Q: The target is an allophanate hydrolase C-terminal domain-containing protein from Pseudonocardiaceae, possibly just one domain of it: MTLMFFNGGAMRGEPLHHLLEGAPFVAEAKTAPKYRFYAVGDQCPALYPVSHGGAAVIGEVYDVSLDDLRDKVLPSEPHELELGVVELADGSSAFAMLLRRPYTSHVALRDITDVGDWRAYKASA

The starting nanobody, numbered sequentially along its chain, is: QVQLQESGGGLVQAGGSLRLSCAASGNIPSDAPMGWYRQAPGKEREFVAAILRGDITHYADSVKGRFTISRDNAKNTVYLQMNSLKPEDTAVYYCASLWAAYWGQGTQVTVSS

Modelled complex:
Amino acid sequence: MTLMFFNGGAMRGEPLHHLLEGAPFVAEAKTAPKYRFYAVGDQCPALYPVSHGGAAVIGEVYDVSLDDLRDKVLPSEPHELELGVVELADGSSAFAMLLRRPYTSHVALRDITDVGDWRAYKASA
Amino acid sequence: QVQLQESGGGLVQAGGSLRLSCAASGNIPSDAPMGWYRQAPGKEREFVAAILRGDITHYADSVKGRFTISRDNAKNTVYLQMNSLKPEDTAVYYCASLWAAYWGQGTQVTVSS
Repeated sequence: MTLMFFNGGAMRGEPLHHLLEGAPFVAEAKTAPKYRFYAVGDQCPALYPVSHGGAAVIGEVYDVSLDDLRDKVLPSEPHELELGVVELADGSSAFAMLLRRPYTSHVALRDITDVGDWRAYKASA
Repeated sequence: QVQLQESGGGLVQAGGSLRLSCAASGNIPSDAPMGWYRQAPGKEREFVAAILRGDITHYADSVKGRFTISRDNAKNTVYLQMNSLKPEDTAVYYCASLWAAYWGQGTQVTVSS
């Protein structure tokens, strides 16, 4: 069992959701309030852990096989992100894609932490 | 702002072939995941095929072995080669940029028995 938190295009109703075909849905979830949330090049979301000034980010948790992680999830992610671990609001841990530290200053980021929800951000145009 | 324009749809007899094209305008990264979806009347939009970084491809079970997704990054274009078409493949086909959820307006494919 490999729990992964998704906050972007793989969630239900989103275009990459097909990557999770066959992966059991576990829960709607939020991160602990320890993260900033960005739109990277206005194309995809990214979490970044912080020691203060963070918020909870809305997402979904799935049981993703290691084969699907290697073959479906990681190839669908931009190179600005890397696989990491997040704390969820209930205190548990899950894998998630995180913004790589070198890209916090070199990529056109839009801070969307006050929205905290990728689907809501895209809907607000 | 990204705009996607599908073409190549039409009427074809069962067993025939069609090739759909999706021309993108605007800035789409060359490794961005792209996909095809379809929607038949009265049904929800369903996944057909995706092409990911490194040209890794995925297909819905209903089209595996019959459809092939590909892309030409120099032309900023994604293709869907559809062979051995069945009446059940009749739908409006949509191209999508999968990170930001940009959608084209669709192209009609009709497969007659």

Where is the site?

A: It spans the target's loop residues P15, L16, G41 and E77 to H79, helical residues H18, L19, R70 to K72 and L74 to S76, and strand residues V40, Q43 and C44. All structures and outcomes here are computed, not measured. Each candidate is built on and compared with the incumbent, the leading design at that point.

Q: The first candidate has D31E and P33T in CDR1 and L98D in CDR3. D31 grazes target H79, P33 meets target L16, and L98 lies against target P15 and L16. What happens?

A: Computed binding drops sharply, with no reliable placement of the nanobody. A charge against nonpolar P15 and L16 is a plausible cause, though the substitutions are not separated.

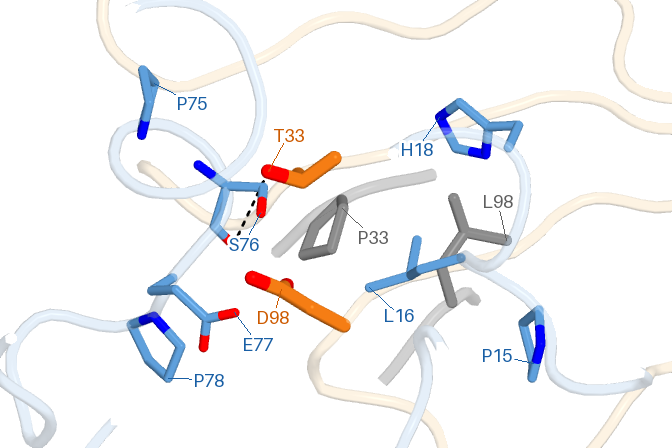
L98D and P33T near target P15, L16 and H18, with old side chains gray, new ones orange and target residues blue. Dashes in these pictures mark polar contacts in a single prediction; the text follows the consensus of the predictions, so the two can differ.

Q: What about I56L in CDR2 with S97F in CDR3? I56 rests on target P75, and S97 just reaches target Q43.

A: Predicted affinity rises, making this the incumbent. L56 keeps the P75 contact, F97 lies against Q43, and binder N27 gains a backbone hydrogen bond to Q43, although W99 loses its packing against target S76. Better coverage of Q43 may explain the gain.

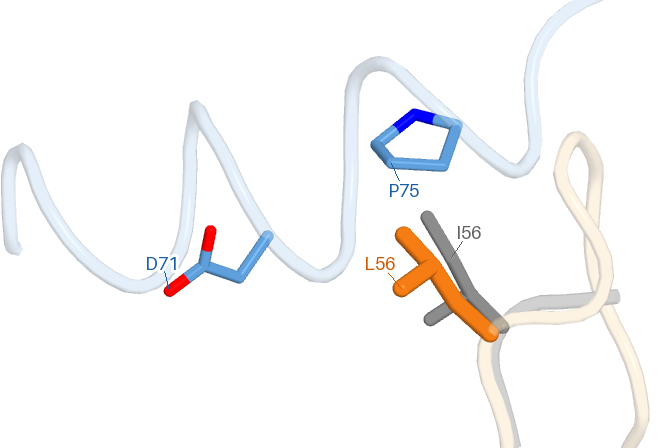
I56L beside target D71 and P75.

Q: Next come R53M and H58E in CDR2, with W99V in CDR3. R53 hydrogen bonds to the target backbone at L74, P75 and E77, and H58 meets target K72. W99 contacts target Q43, C44 and P78 and bonds to the S76 backbone.

A: This scores far below the incumbent, and no convincing complex forms. Methionine and valine cannot make side-chain hydrogen bonds, which may matter, but blame cannot be assigned individually.

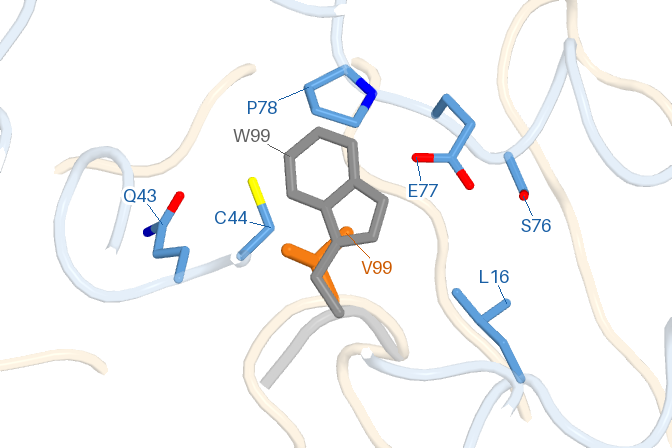
W99V, overlaid on the earlier design's pose, among target Q43, C44, S76 and P78.

Q: And F97S with A101D, both in CDR3? F97 covers target Q43, while A101 touches target P15.

A: Computed binding goes down. S97 has no lasting contact, and N27's bond to Q43 disappears. D101 forms a salt bridge with target K122 but also approaches target E14, so repulsion and an uncovered Q43 probably outweigh that attraction.

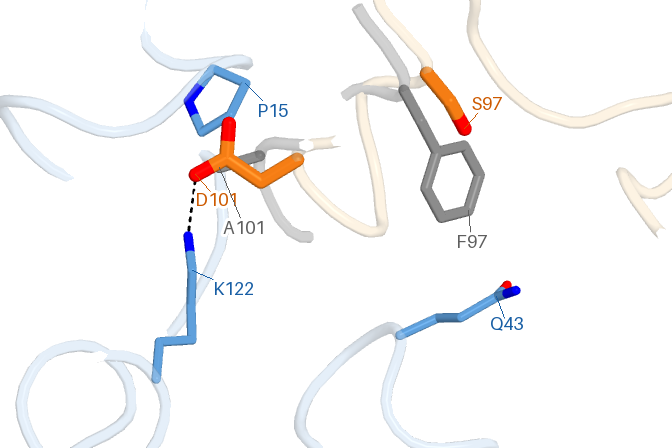
A101D and F97S with target P15, Q43 and K122.

Q: How do D31G, L98F and A100T fare? D31 skims target H79, L98 contacts target P15 and L16, and A100, in CDR3, meets target Q43.

A: They are predicted to stabilize the complex, and all are kept. F98 extends the contact to target H18, T100 stays against Q43, and G31 makes no steady contact. The broader aromatic surface is a likely contributor, though not isolated.

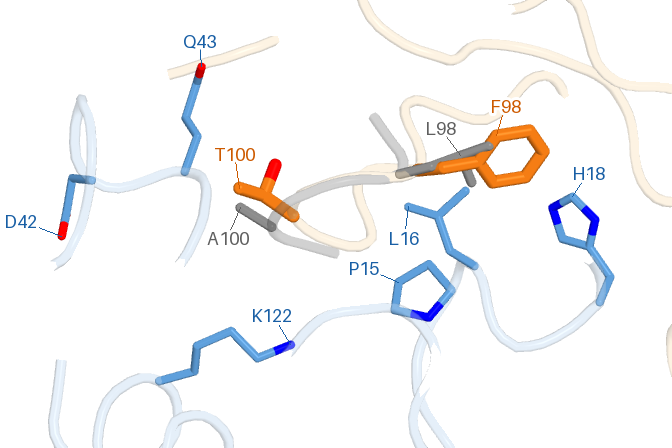
L98F and A100T with target P15, L16, H18 and Q43.

Q: What of L56H, H58M and A101I, whose present residues touch target P75, K72 and P15, respectively?

A: Predicted affinity falls. H56 adds target D71, M58 adds target L19, and I101 meets target K122 instead of P15. However, N27 loses its bond to Q43, framework Y37 its bond to the P15 backbone, and P33 its contact with L16. The new residues may shift the nanobody out of register.

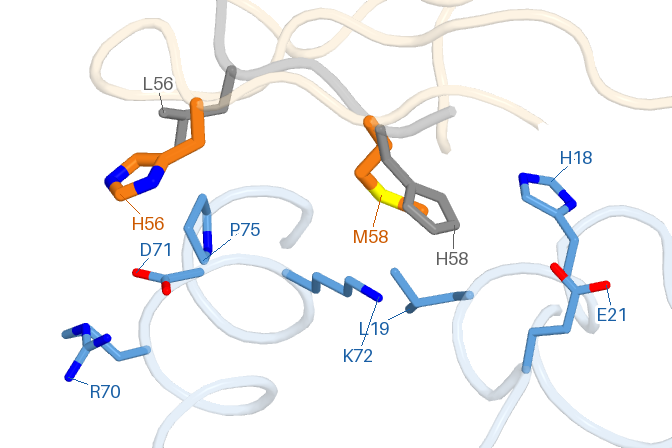
H58M and L56H near target L19, D71, K72 and P75.

Q: Suppose the only substitution is A101G, removing the methyl that touches target P15?

A: It scores above the incumbent and replaces it. G101 only brushes P15, so added contact is not the explanation. Glycine may relieve crowding or let CDR3 settle, consistent with the setbacks of candidates carrying aspartate or isoleucine here.

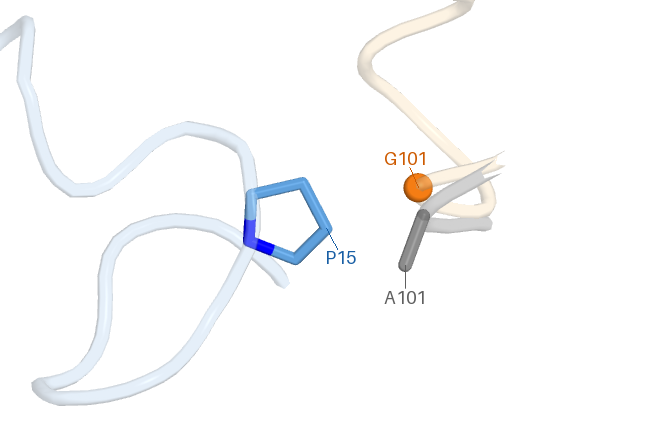
A101G beside target P15.

Q: And W99Q alone? The tryptophan sits against target C44 and P78 and bonds to the target's S76 backbone.

A: By the model, this is much less likely to bind, and it finds no dependable pose. Glutamine can donate a hydrogen bond, so the indole's size and shape probably matter too.

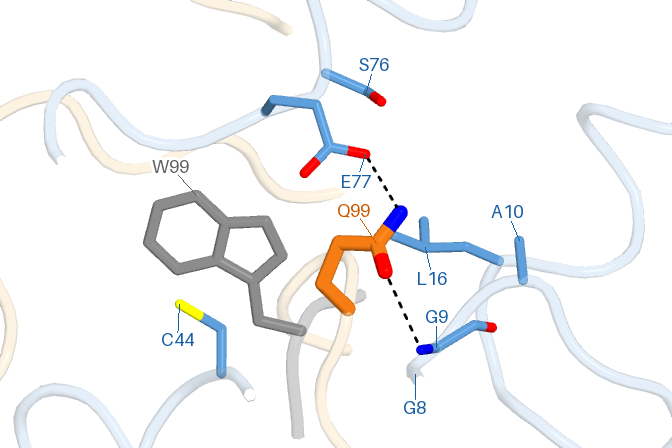
W99Q among target L16, C44, S76 and E77.

Q: What about N27T in CDR1 with F97L? N27 has its backbone hydrogen bond to target Q43, and F97 lies against that same glutamine.

A: Computed binding goes down steeply. Neither replacement holds a steady contact, and P33 moves from target L16 to S76. Y37 gains a bond to target H18, but that apparently cannot offset the loosened grip on Q43.

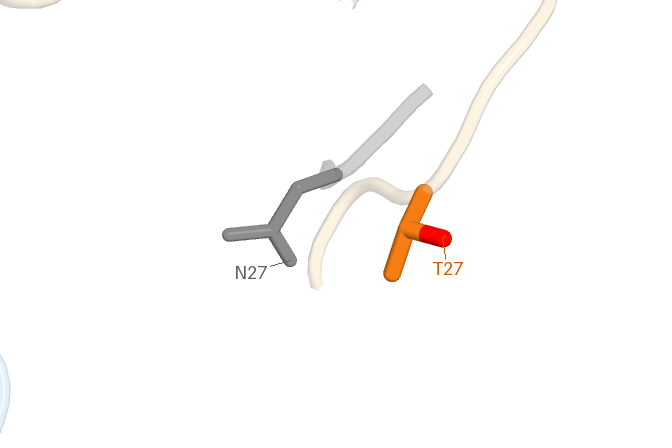
N27T, with the old binder overlaid on the new pose and no target residue near enough to draw.

Q: What does N27V do by itself, at the position bonded to target Q43?

A: It scores below the incumbent, and the bond is lost. Valine, like threonine, branches close to the backbone, which may disfavor the loop shape that reaches Q43.

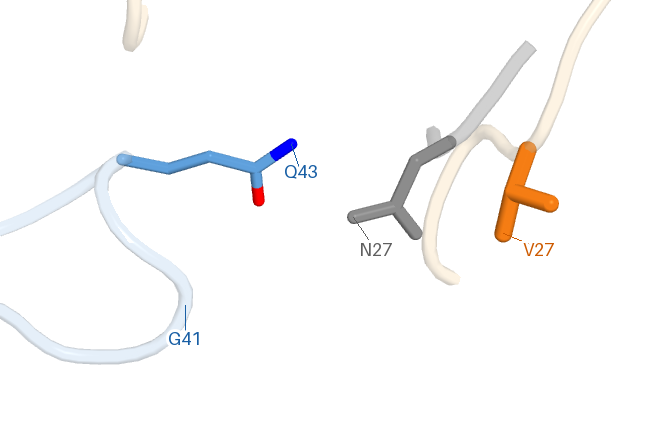
N27V near target G41 and Q43.

Q: Consider R53S with W99Y. R53 bonds to the target backbone at L74, P75 and E77, while W99 bonds at S76 and contacts target C44 and P78.

A: The pair is predicted to destabilize the complex severely, leaving no trustworthy pose. Serine lacks arginine's reach and tyrosine places its donor differently from tryptophan, so either could be responsible.

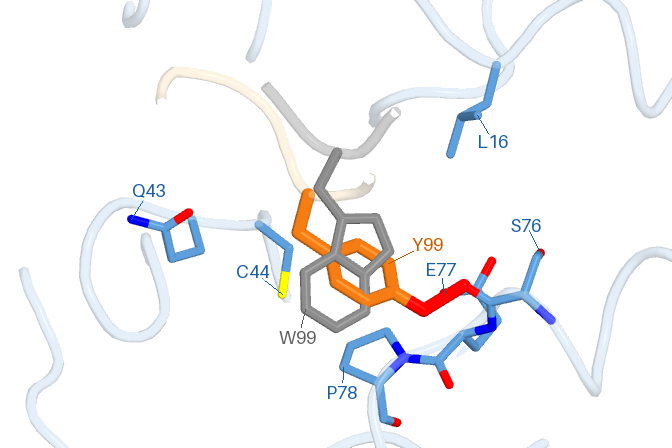
W99Y among target C44, S76, E77 and P78.

Q: Now N27W and P29F in CDR1, with F98L? N27 bonds to target Q43, P29 grazes it, and F98 covers target L16 and H18.

A: Predicted affinity falls a long way. W27 keeps the backbone bond, and F29 reaches target V40, Q43, E80 and V107, but L98 touches P15 and L16 without H18. Losing that ring may be costly, or the bulky CDR1 residues may fit poorly despite their contacts.

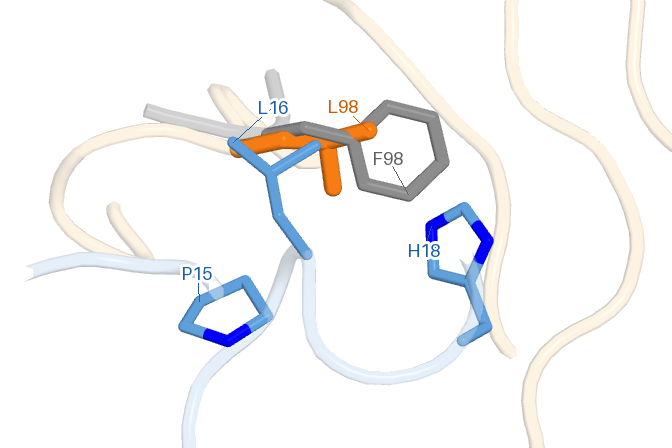
F98L with target P15, L16 and H18.

Q: What if F98L comes with T100G and G101A? F98 contacts target L16 and H18, T100 meets target Q43, and G101 skims target P15.

A: This scores far below the incumbent. L98 again misses H18, G100 trades Q43 for a backbone bond to target K122, and A101 has no steady partner. P33 also loses L16, while binder L52 and H58 lose target K72, suggesting that CDR3 changes can unsettle the other loops.

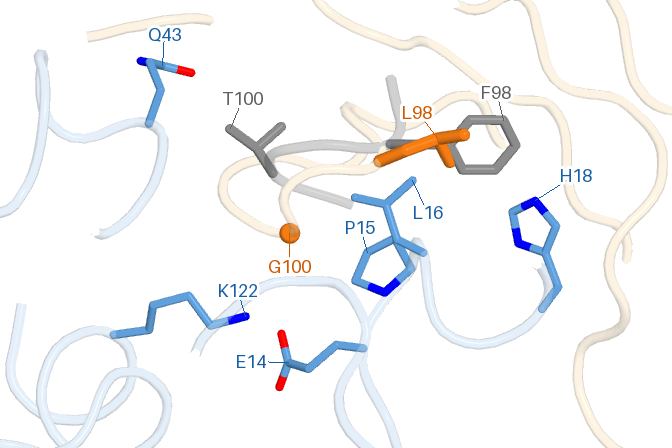
F98L and T100G with target L16, H18, Q43 and K122.

Q: How about H58N, F97L and F98Y? H58 rests on target K72, F97 on target Q43, and F98 on target L16 and H18.

A: Computed binding goes down. Y98 keeps both contacts and adds a hydrogen bond to H18, but N58 hardly reaches K72 and L97 leaves Q43. N27's bond to Q43 and R53's to target L74 vanish too. These losses may mask any benefit from tyrosine.

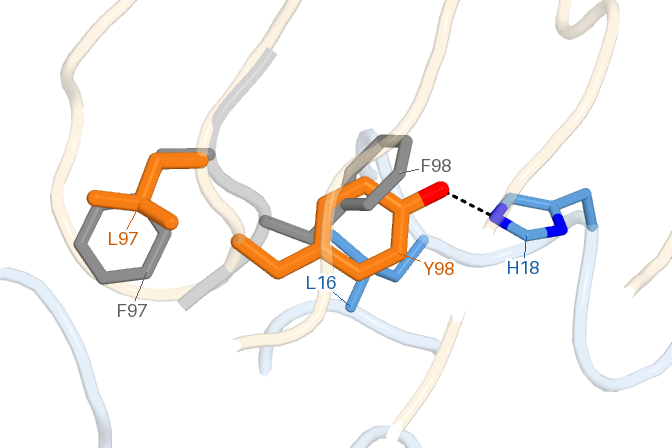
F98Y and F97L with target L16 and H18, the old binder overlaid on the new pose.

Q: And R53L alone, replacing the arginine that lies against target P75 and bonds to the backbone around it?

A: The model finds it far less likely to bind, with no credible pose. Arginine's long, hydrogen-donating side chain probably anchors this stretch in a way that leucine, methionine and serine cannot.

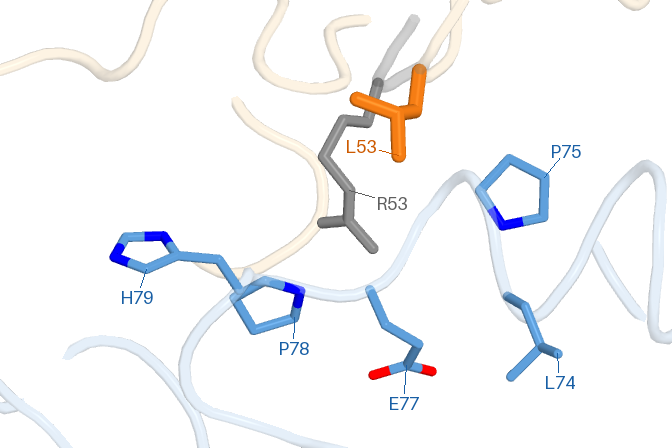
R53L beside target L74, P75 and E77.

Q: What follows from P29L, H58Y and F97Y? P29 brushes target Q43, H58 contacts target K72, and F97 lies against Q43.

A: Predicted affinity rises, and this becomes the incumbent. Y58 contacts target H18, L19 and K72, hydrogen bonding to H18 and the L19 backbone. L29 settles against Q43, and Y97 adds a hydrogen bond to it. Both tyrosines seem to pair ring contact with a well-placed hydroxyl, though the credit is shared.

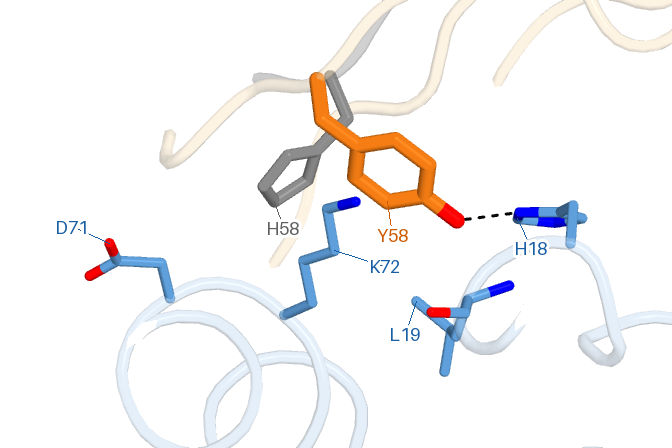
H58Y with target H18, L19, D71 and K72.

Q: What about G31Y, P33W and Y97L? G31 has no steady partner, P33 touches target L16, and Y97 lies against and bonds to target Q43.

A: Computed binding plunges, and the nanobody cannot be placed reliably. Large rings may crowd CDR1, while leucine at 97 has already failed to hold Q43 in other candidates.

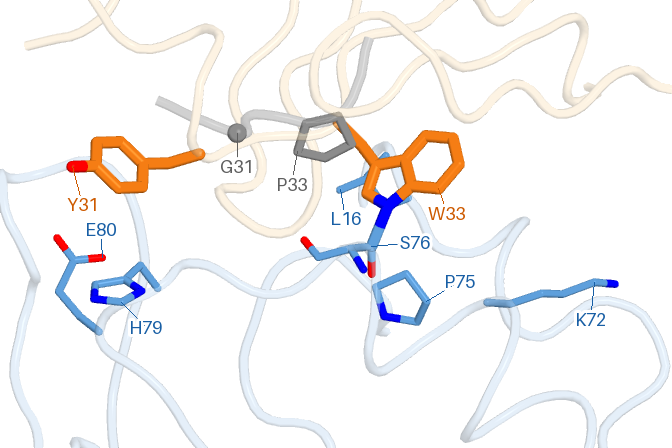
P33W and G31Y near target L16, S76 and H79.

Q: And Y97H alone, replacing the ring and hydroxyl that engage target Q43?

A: It scores far below the incumbent. H97 makes only glancing contact with Q43, although P33 gains target S76 and F98 gains target P15. The smaller ring probably falls short of the glutamine.

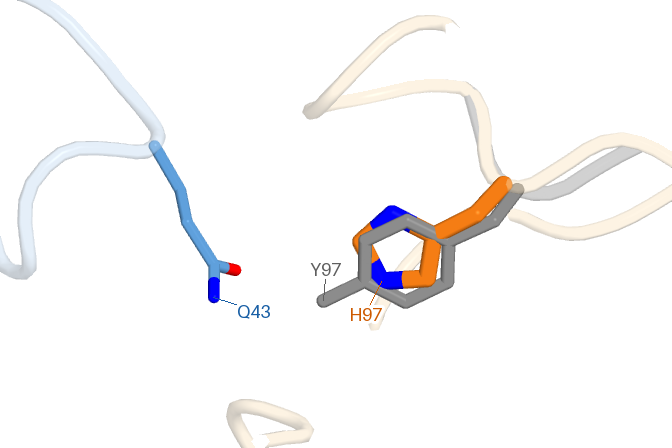
Y97H beside target Q43.

Q: Which design leads overall?

A: The one carrying P29L, D31G, I56L, H58Y, S97Y, L98F, A100T and A101G. It scores far above the start, with a confidently predicted interface: QVQLQESGGGLVQAGGSLRLSCAASGNILSGAPMGWYRQAPGKEREFVAAILRGDLTYYADSVKGRFTISRDNAKNTVYLQMNSLKPEDTAVYYCAYFWTGYWGQGTQVTVSS

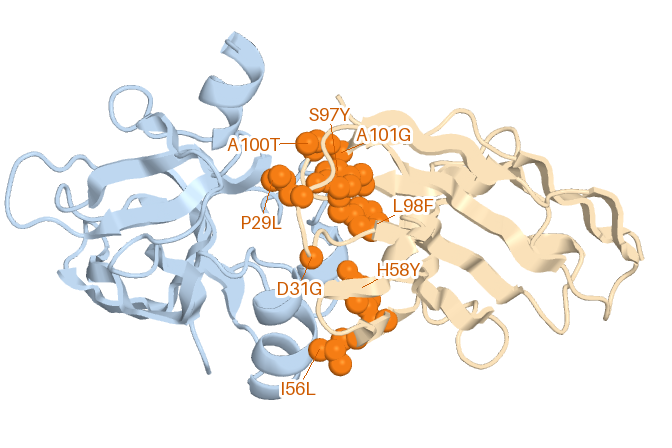
The whole final complex, with the target pale blue, the binder pale orange and side chains that differ from the start as orange spheres.

Q: What does this target want from a binder?

A: The predictions favor keeping R53 against the target backbone from L74 to E77, and W99 beside target C44, S76 and P78. Around target Q43, they favor tyrosine or phenylalanine at 97, supported by N27, L29 and T100. Around target L16, H18 and L19, they favor aromatic F98 and Y58, with glycine at 101 near target P15. Binder L52 and L56 supply nonpolar contact with target P75, while P33, Y37 and F47 meet target L16, P15 and H18, respectively.

They disfavor replacing R53 or W99, smaller residues at 97, and valine or threonine at 27. Leucine or aspartate at 98, larger residues at 101 and bulky rings in CDR1 also look unfavorable, though that evidence comes mostly from combined substitutions.